Substitutions in a minibinder against a Streptomyces SCP-2 protein

The target was an SCP-2 sterol transfer family protein from Streptomyces.

Target sequence: MVPSAKSFFEEVRAVYAETAAALELSGPVETTHVLPVSAYKRGALAYRVSLDFREGAVECDVSFTTDSLTFTVDIEPLAIAAGVVEKRGGISYSARNLKQMRKSLLGQAGYVQRVHPLLTDATTIEDLMRRAGAREWHGHRSTPEQ

Starting binder sequence: GIDYDKLEANPPPDLDEFLFRKLVRLGKDFAKGADLSIEELENAAQAAQRLYDKYKDNPEALIHAAQFLEIAELFRKRAAEKKAQ

Predicted structure:
């Protein structure tokens, strides 16, 4: 049975505490709109950890917001594009029980720790995001964040 | 019914891409016959209802608002059916 949203939020907080501190990420901001999401931010970058009840899986995606575009891609393709890993399959997404969820969250947090230092400036981030196959979205008109 | 491909191709203004994308994906899975849990259905219905409330008075997005309300009603109806089982 897939763990509850409450358990998911508790596990993300536990697993990401060191990552967030080391990388100076703010958050988490926790929401349960369509699905449970824990969001961590640093400047224009956001790392969103989500629980997909249907798939029985957890994911981490990365967004980068400019004045006119938002780029979004999963952490694994970004890690490959950044040269942190050679190929898919080094982390899991399974979350059909708490043990699977924790293992998956730990692996994904590890990729965040390795990728984040390489996201040094807007040009580098945009290039890496595009190479990773990021979605580009034009609907953003919010105030820039720091 | 809801044409999720058309909805995805013509998104409403000033919307969080992440929320919209996840709702559309869930809606597509539902339309293909996926057996969503009561919690998934209720969460998605609430999300769709919030999007309706956001856009119901926006002349540029009245078609979108109507679609979000229909999505919310479909998910609520299915959740009620599952609770009765």
């Amino acid at each position: 049975m897939v763990p509850s949203a409450k358990s998911f939020f508790e596990e993300v907080r536990a697993v990401y505490a060191e990552t967030a501190a080391a990388l100076e990420l703010s958050g988490p901001v926790e929401t349960t709109h369509v699905l449970p999401v824990s969001a961590y931010k640093r400047g224009a970058l956001a790392y969103r950890v989500s629980l997909d009840f249907r798939e029985g899986a957890v994911e981490c995606d990365v967004s980068f917001t400019t004045d006119s575009l938002t780029f979004t891609v999963d952490i694994e393709p970004l890690a490959i594009a950044a040269g942190v890993v050679e190929k898919r399959g080094g982390i899991s997404y399974s979350a059909r029980n708490l043990k699977q969820m924790r293992k998956s969250l730990l692996g994904q947090a590890g990729y965040v720790q390795r990728v984040h230092p390489l996201l040094t400036d807007a040009t580098t981030i945009e290039d890496l995001m595009r190479r990773a196959g990021a979605r580009e979205w034009h609907g953003h008109r919010s105030t820039p964040e720091q | 019914g809801i044409d999720y491909d058309k909805l995805e191709a013509n998104p409403p203004p000033d919307l969080d891409e992440f929320l919209f994308r996840k709702l559309v994906r869930l809606g597509k899975d539902f339309a293909k016959g996926a057996d969503l849990s009561i919690e998934e259905l209720e969460n998605a219905a609430q999300a769709a209802q919030r999007l309706y409330d956001k856009y119901k008075d926006n002349p540029e997005a009245l078609i979108h608002a109507a679609q979000f309300l229909e999505i919310a009603e479909l998910f609520r109806k299915r959740a009620a059916e599952k609770k009765a089982q």

All structures and effects on binding described here were predicted by computation, not measured in a laboratory.

The first mutant carried R25K, which increased predicted binding over the starting design. In the binder's second helix, Arg25 had no stable partner, whereas Lys25 formed a salt bridge with target Glu55. The shorter side chain may have placed its positive charge more suitably. R25K was carried forward.

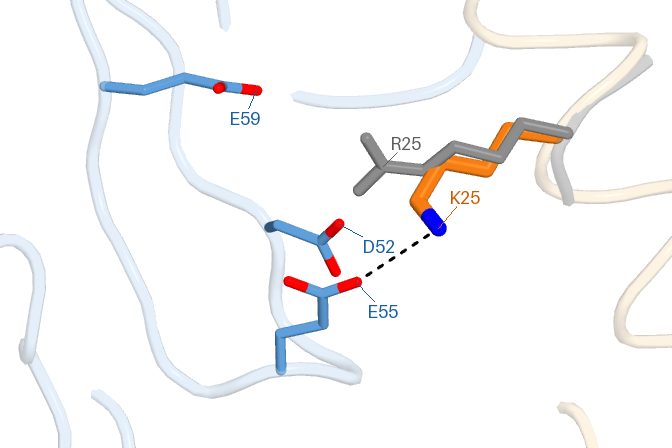
R25K, with the old side chain in gray, the new one in orange, and target Asp52, Glu55 and Glu59 in blue. Only one of the repeated predictions is pictured each time, with dashes for its possible hydrogen bonds; the description keeps to bonds found in a majority of the models.

R50A, in the third helix, was compared with the best design so far, and its predicted binding was worse. Arg50 had lain against target His33 and hydrogen-bonded to it. Alanine kept neither contact, which probably explained the loss, and Arg50 stayed.

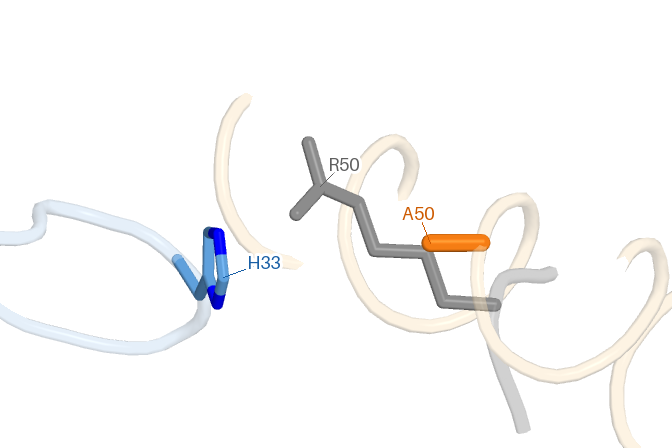
R50A beside target His33.

With the loop substitution E60K, modelled engagement of the target waned. Neither side chain made a lasting target contact, so the contacts did not explain the result. The charge reversal was dropped.

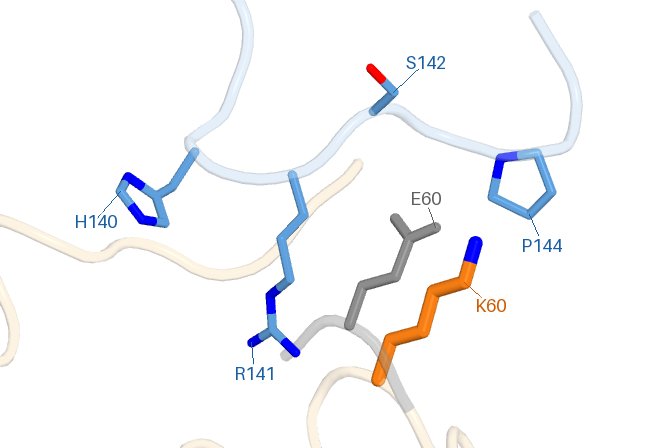
E60K with target His140, Arg141, Ser142 and Pro144.

Under F18V and R21D, both in the second helix, predicted binding was far worse, and the binder could not be placed reliably. Phe18 had rested on target Leu35, Val37, Arg48 and Asp61, while Arg21 paired with that same aspartate. Lost bulk, reversed charge or both could have been responsible. Neither substitution was kept.

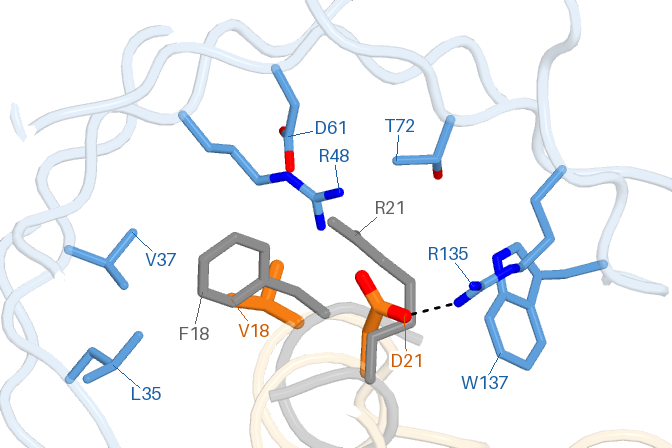
F18V and R21D with target Leu35, Val37, Arg48, Asp61 and Trp137.

The K22H and L23I mutant was predicted to bind more loosely than the best design so far. Both second-helix positions still touched target Val34, but His22 lacked the salt bridge from Lys22 to target Glu59, and binder Lys25 lost its bridge too. A mostly neutral histidine may have suited this acidic patch poorly, though its effect was not isolated.

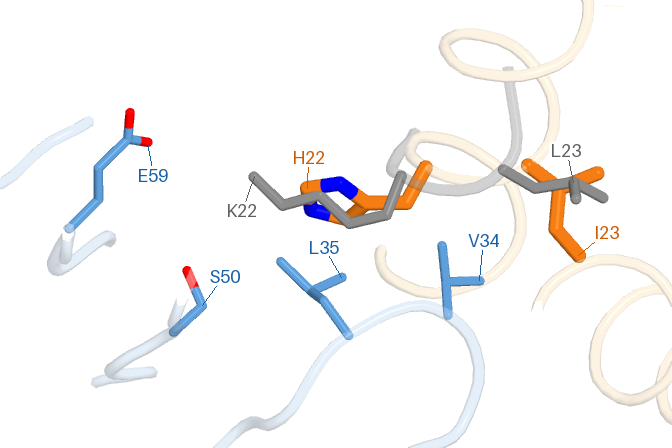
K22H and L23I with target Val34, Leu35, Ser50 and Glu59.

According to the model, D14G with K25R greatly decreased binding. Loop residue 14 lost its backbone hydrogen bond to target His138, and the restored Arg25 only grazed target Glu55. This fitted the earlier preference for lysine, although a more flexible loop might also have contributed.

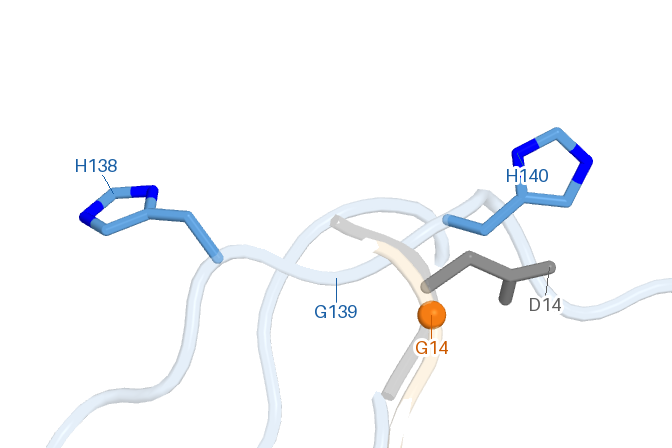
D14G with target His138, Gly139 and His140.

Set against the best design so far, P13S with L36Y gave worse predicted binding. Both lay in loops. Ser13 gave up the proline's packing on target His140, while Tyr36 met target Arg54 as leucine had. Either lost rigidity or added bulk might have mattered.

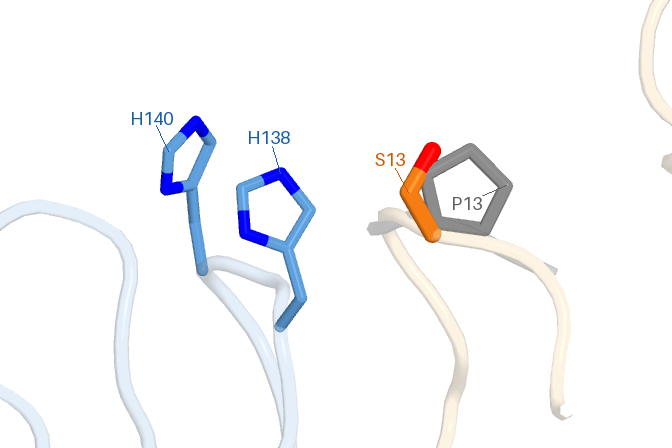
P13S near target His138 and His140.

With A47G, in the third helix, modelled engagement intensified greatly. Alanine had only brushed target Val34, and glycine made similarly faint contact with target His33 and Val34. Elsewhere, binder Leu19 gained packing on target Val34 and binder Arg21 on target Arg135, although some polar contacts disappeared. Removing the methyl group may have let the helices settle against the target loop. A47G was carried forward.

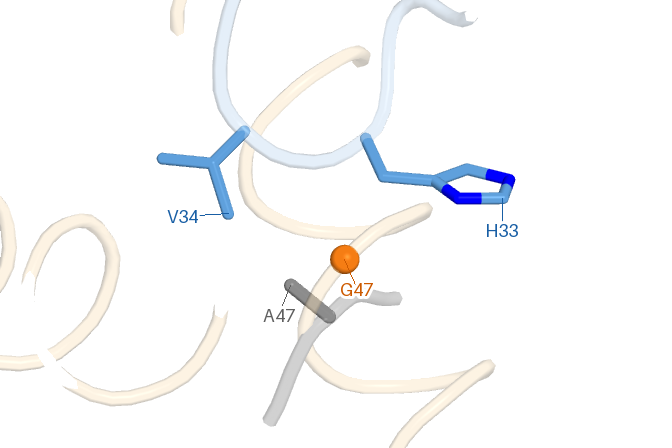
A47G facing target His33 and Val34.

Under L19Q and R50H, computed binding was worse. His50 still leaned on target His33, but second-helix Gln19 lost the contact that leucine had made with target Val34. A polar amide plausibly suited that hydrophobic spot less well, though R50H may have shared the cost.

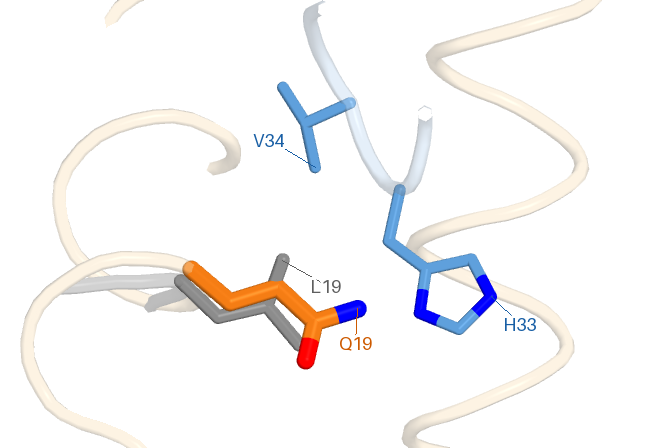
L19Q with target His33 and Val34.

The mutant combining A44G and R50A, both in the third helix, was predicted to bind more tightly than the best design so far. Residue 44 skimmed target Val34 before and after, and Ala50 now packed against target His33, unlike in the earlier R50A mutant. Glycines at 44 and 47 may have brought a short side chain within reach, but neither new substitution could be credited alone. Both were carried forward.

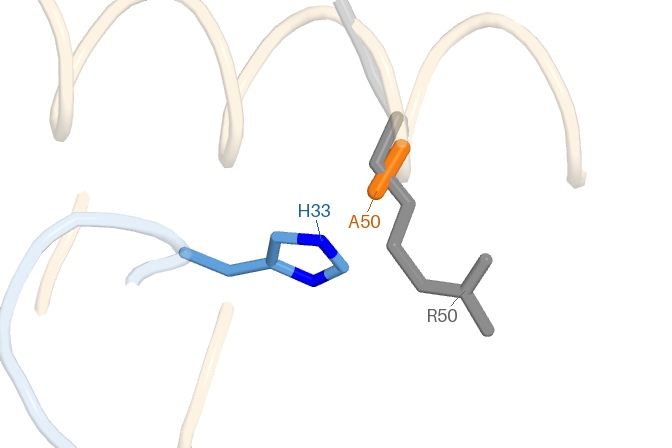
R50A with target His33.

According to the model, G47Q sharply decreased binding. Glutamine made fuller contact with target His33 and Val34 than glycine had, yet binder Leu19 left Val34, and binder Glu39 and Glu40 left target Phe53. As with alanine, a side chain here seemed to prop the surfaces apart. Gly47 stayed.

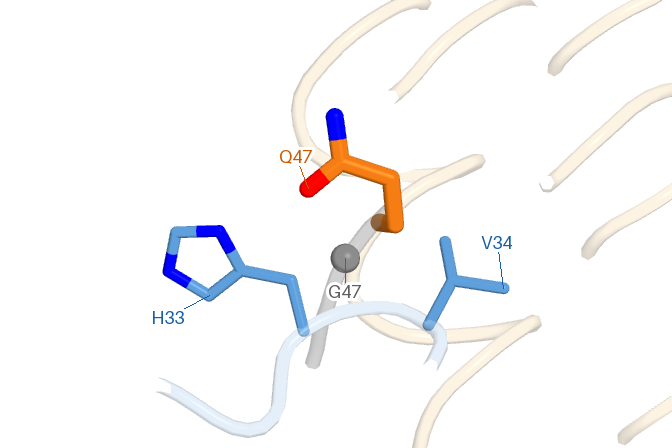
G47Q facing target His33 and Val34.

L15W with F18D was judged far worse in predicted binding than the best design so far. Loop residue 15 still rested on target Trp137. Asp18 formed a salt bridge with target Arg48, but lost target Val37 and put a negative charge near target Asp61. Binder Arg21 and Lys22 also lost their bridges. The new ion pair apparently could not make up for these losses.

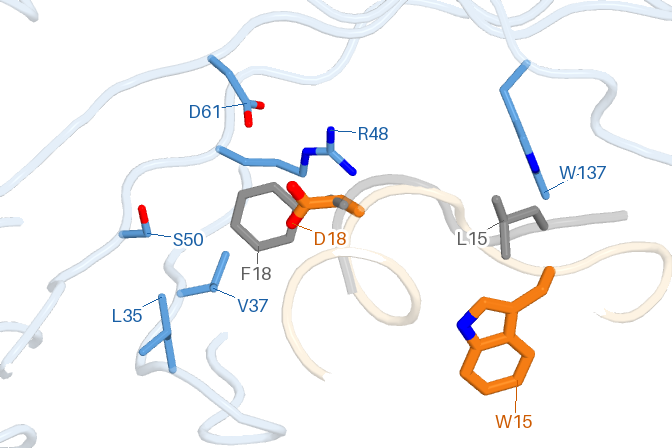
L15W and F18D with target Val37, Arg48, Asp61 and Trp137.

With F18D and K22Y, modelled engagement fell steeply, and no dependable bound arrangement emerged. The mutant removed both the Phe18 ring and the charge that had paired with target Glu59. Every mutant lacking Phe18 fared far worse, suggesting an anchoring role, although each carried a second substitution.

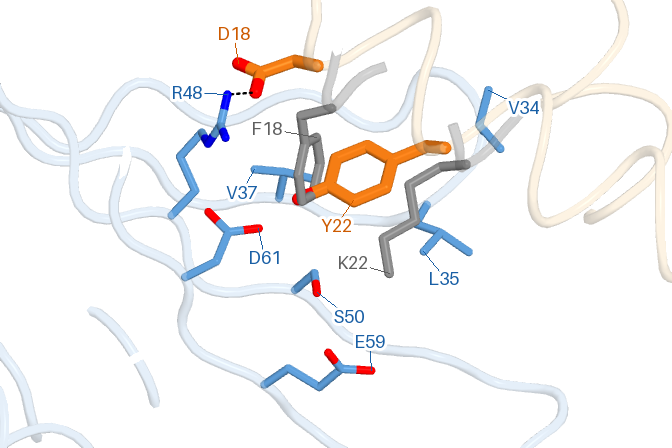
F18D and K22Y with target Val34, Val37, Arg48, Glu59 and Asp61.

Under P13A and E17F, predicted binding was worse. Residue 13 had no stable contact in either form. In the second helix, Phe17 packed against target Arg135 and Trp137, where glutamate had made little contact. However, binder Leu19 lost target His33 and Val34, and binder Arg21 lost its bridge to target Asp61, apparently a poor exchange.

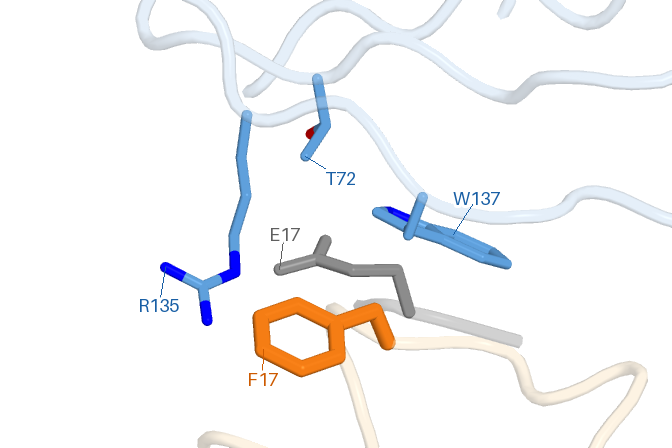
E17F with target Thr72, Arg135 and Trp137.

The L19Y mutant was expected to bind about as well as the best design so far. Tyrosine kept the contact with target His33, traded target Val34 for Val37 and hydrogen-bonded to target Thr31. The gains and losses seemed to balance, and Leu19 stayed.

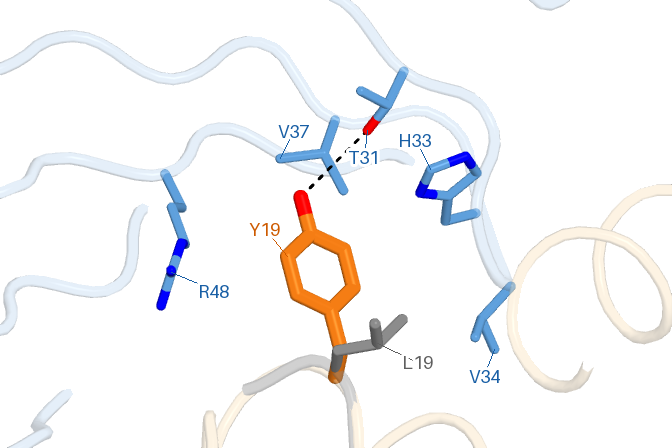
L19Y with target Thr31, His33, Val34 and Val37.

In the model, E17L with E60S decreased binding. Leu17 gained packing on target Thr72 and Trp137, while residue 60 lost a glancing contact with target Ser142. Binder Arg21 again lost its bridge to target Asp61, hinting that hydrophobic residues at 17 disturbed it, though neither was tested alone.

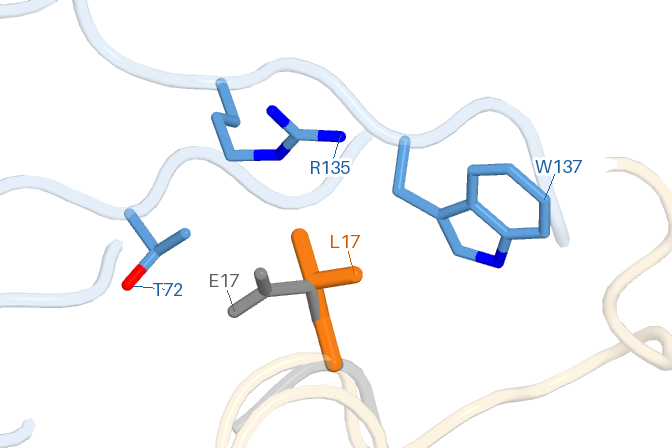
E17L with target Thr72, Arg135 and Trp137.

L36W was compared with the best design so far, and its predicted binding was far worse. Tryptophan lay against target Arg54 as leucine had, and that arginine gained polar contacts with binder Asp35 and Glu40. However, the bridges from binder Asp29 to target Arg54 and from binder Lys25 to target Asp52 broke. The large ring probably rearranged this charged patch.

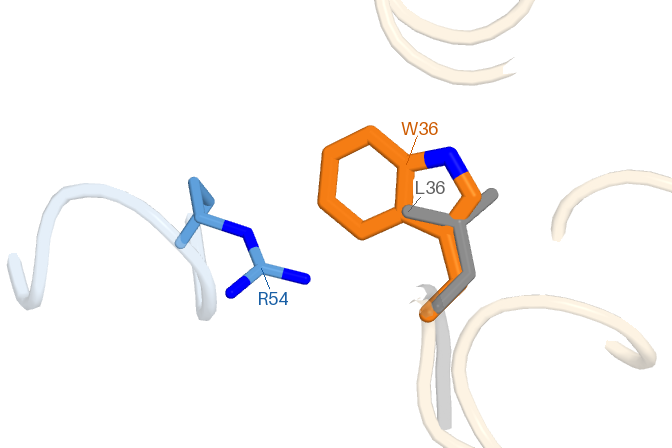
L36W beside target Arg54.

With Q46K, in the third helix, modelled engagement was essentially unchanged. Lysine, also long with a polar tip, reproduced glutamine's hydrogen bond to target Thr32 and its packing on target His33. Gln46 stayed.

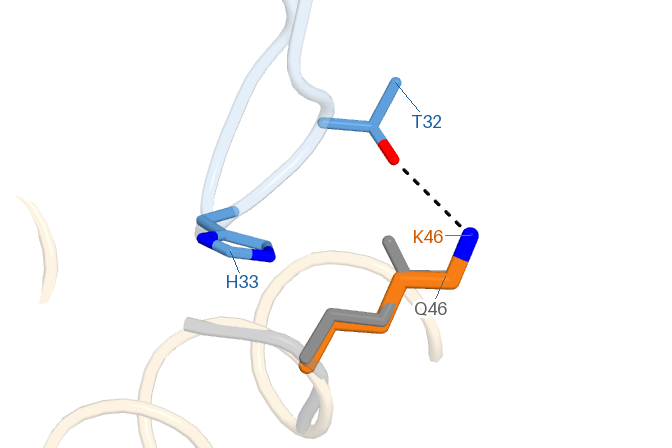
Q46K with target Thr32 and His33.

The best design overall carried R25K, A44G, A47G and R50A, and was predicted to bind far better than the start.

Final binder sequence: GIDYDKLEANPPPDLDEFLFRKLVKLGKDFAKGADLSIEELENGAQGAQALYDKYKDNPEALIHAAQFLEIAELFRKRAAEKKAQ

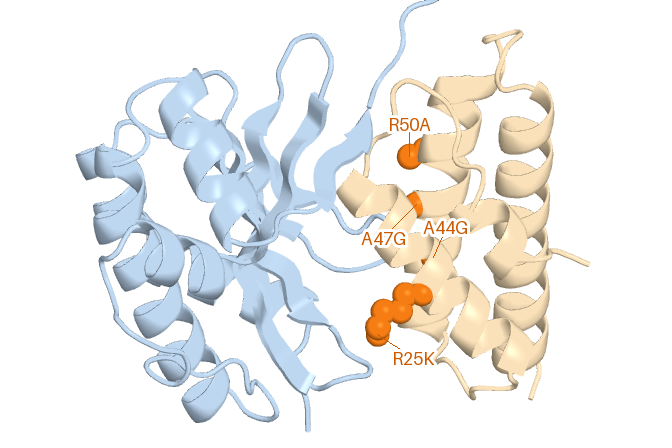
The final complex, with the target in pale blue, the binder in pale orange and the side chains that differ from the start as orange spheres.

The predictions favored a second helix combining hydrophobic packing with matched charges. Binder Phe18 covered target Val37, Arg48 and Asp61, while binder Leu19, Leu23 and Leu26 gathered around target Val34. The binder's positive Arg21, Lys22 and Lys25 paired with target Asp61, Glu59, and Asp52 plus Glu55, respectively. Target Arg54 was best met by an acid at binder position 29 and leucine at 36.

Opposite target His33 and Val34, the predictions favored a low-profile third helix, above all glycine at 47, with binder Asn43 making a backbone hydrogen bond to Val34. Alanine at 50 was favored only alongside Gly44 and Gly47, while tyrosine at 19 and lysine at 46 were tolerated. The predictions argued against a side chain at 47, a large ring at 36 and lysine at 60. On the evidence of paired substitutions, they also disfavored removing Phe18 or the positive charges at 21 and 22, and adding hydrophobic contacts at 17 at the expense of an existing salt bridge.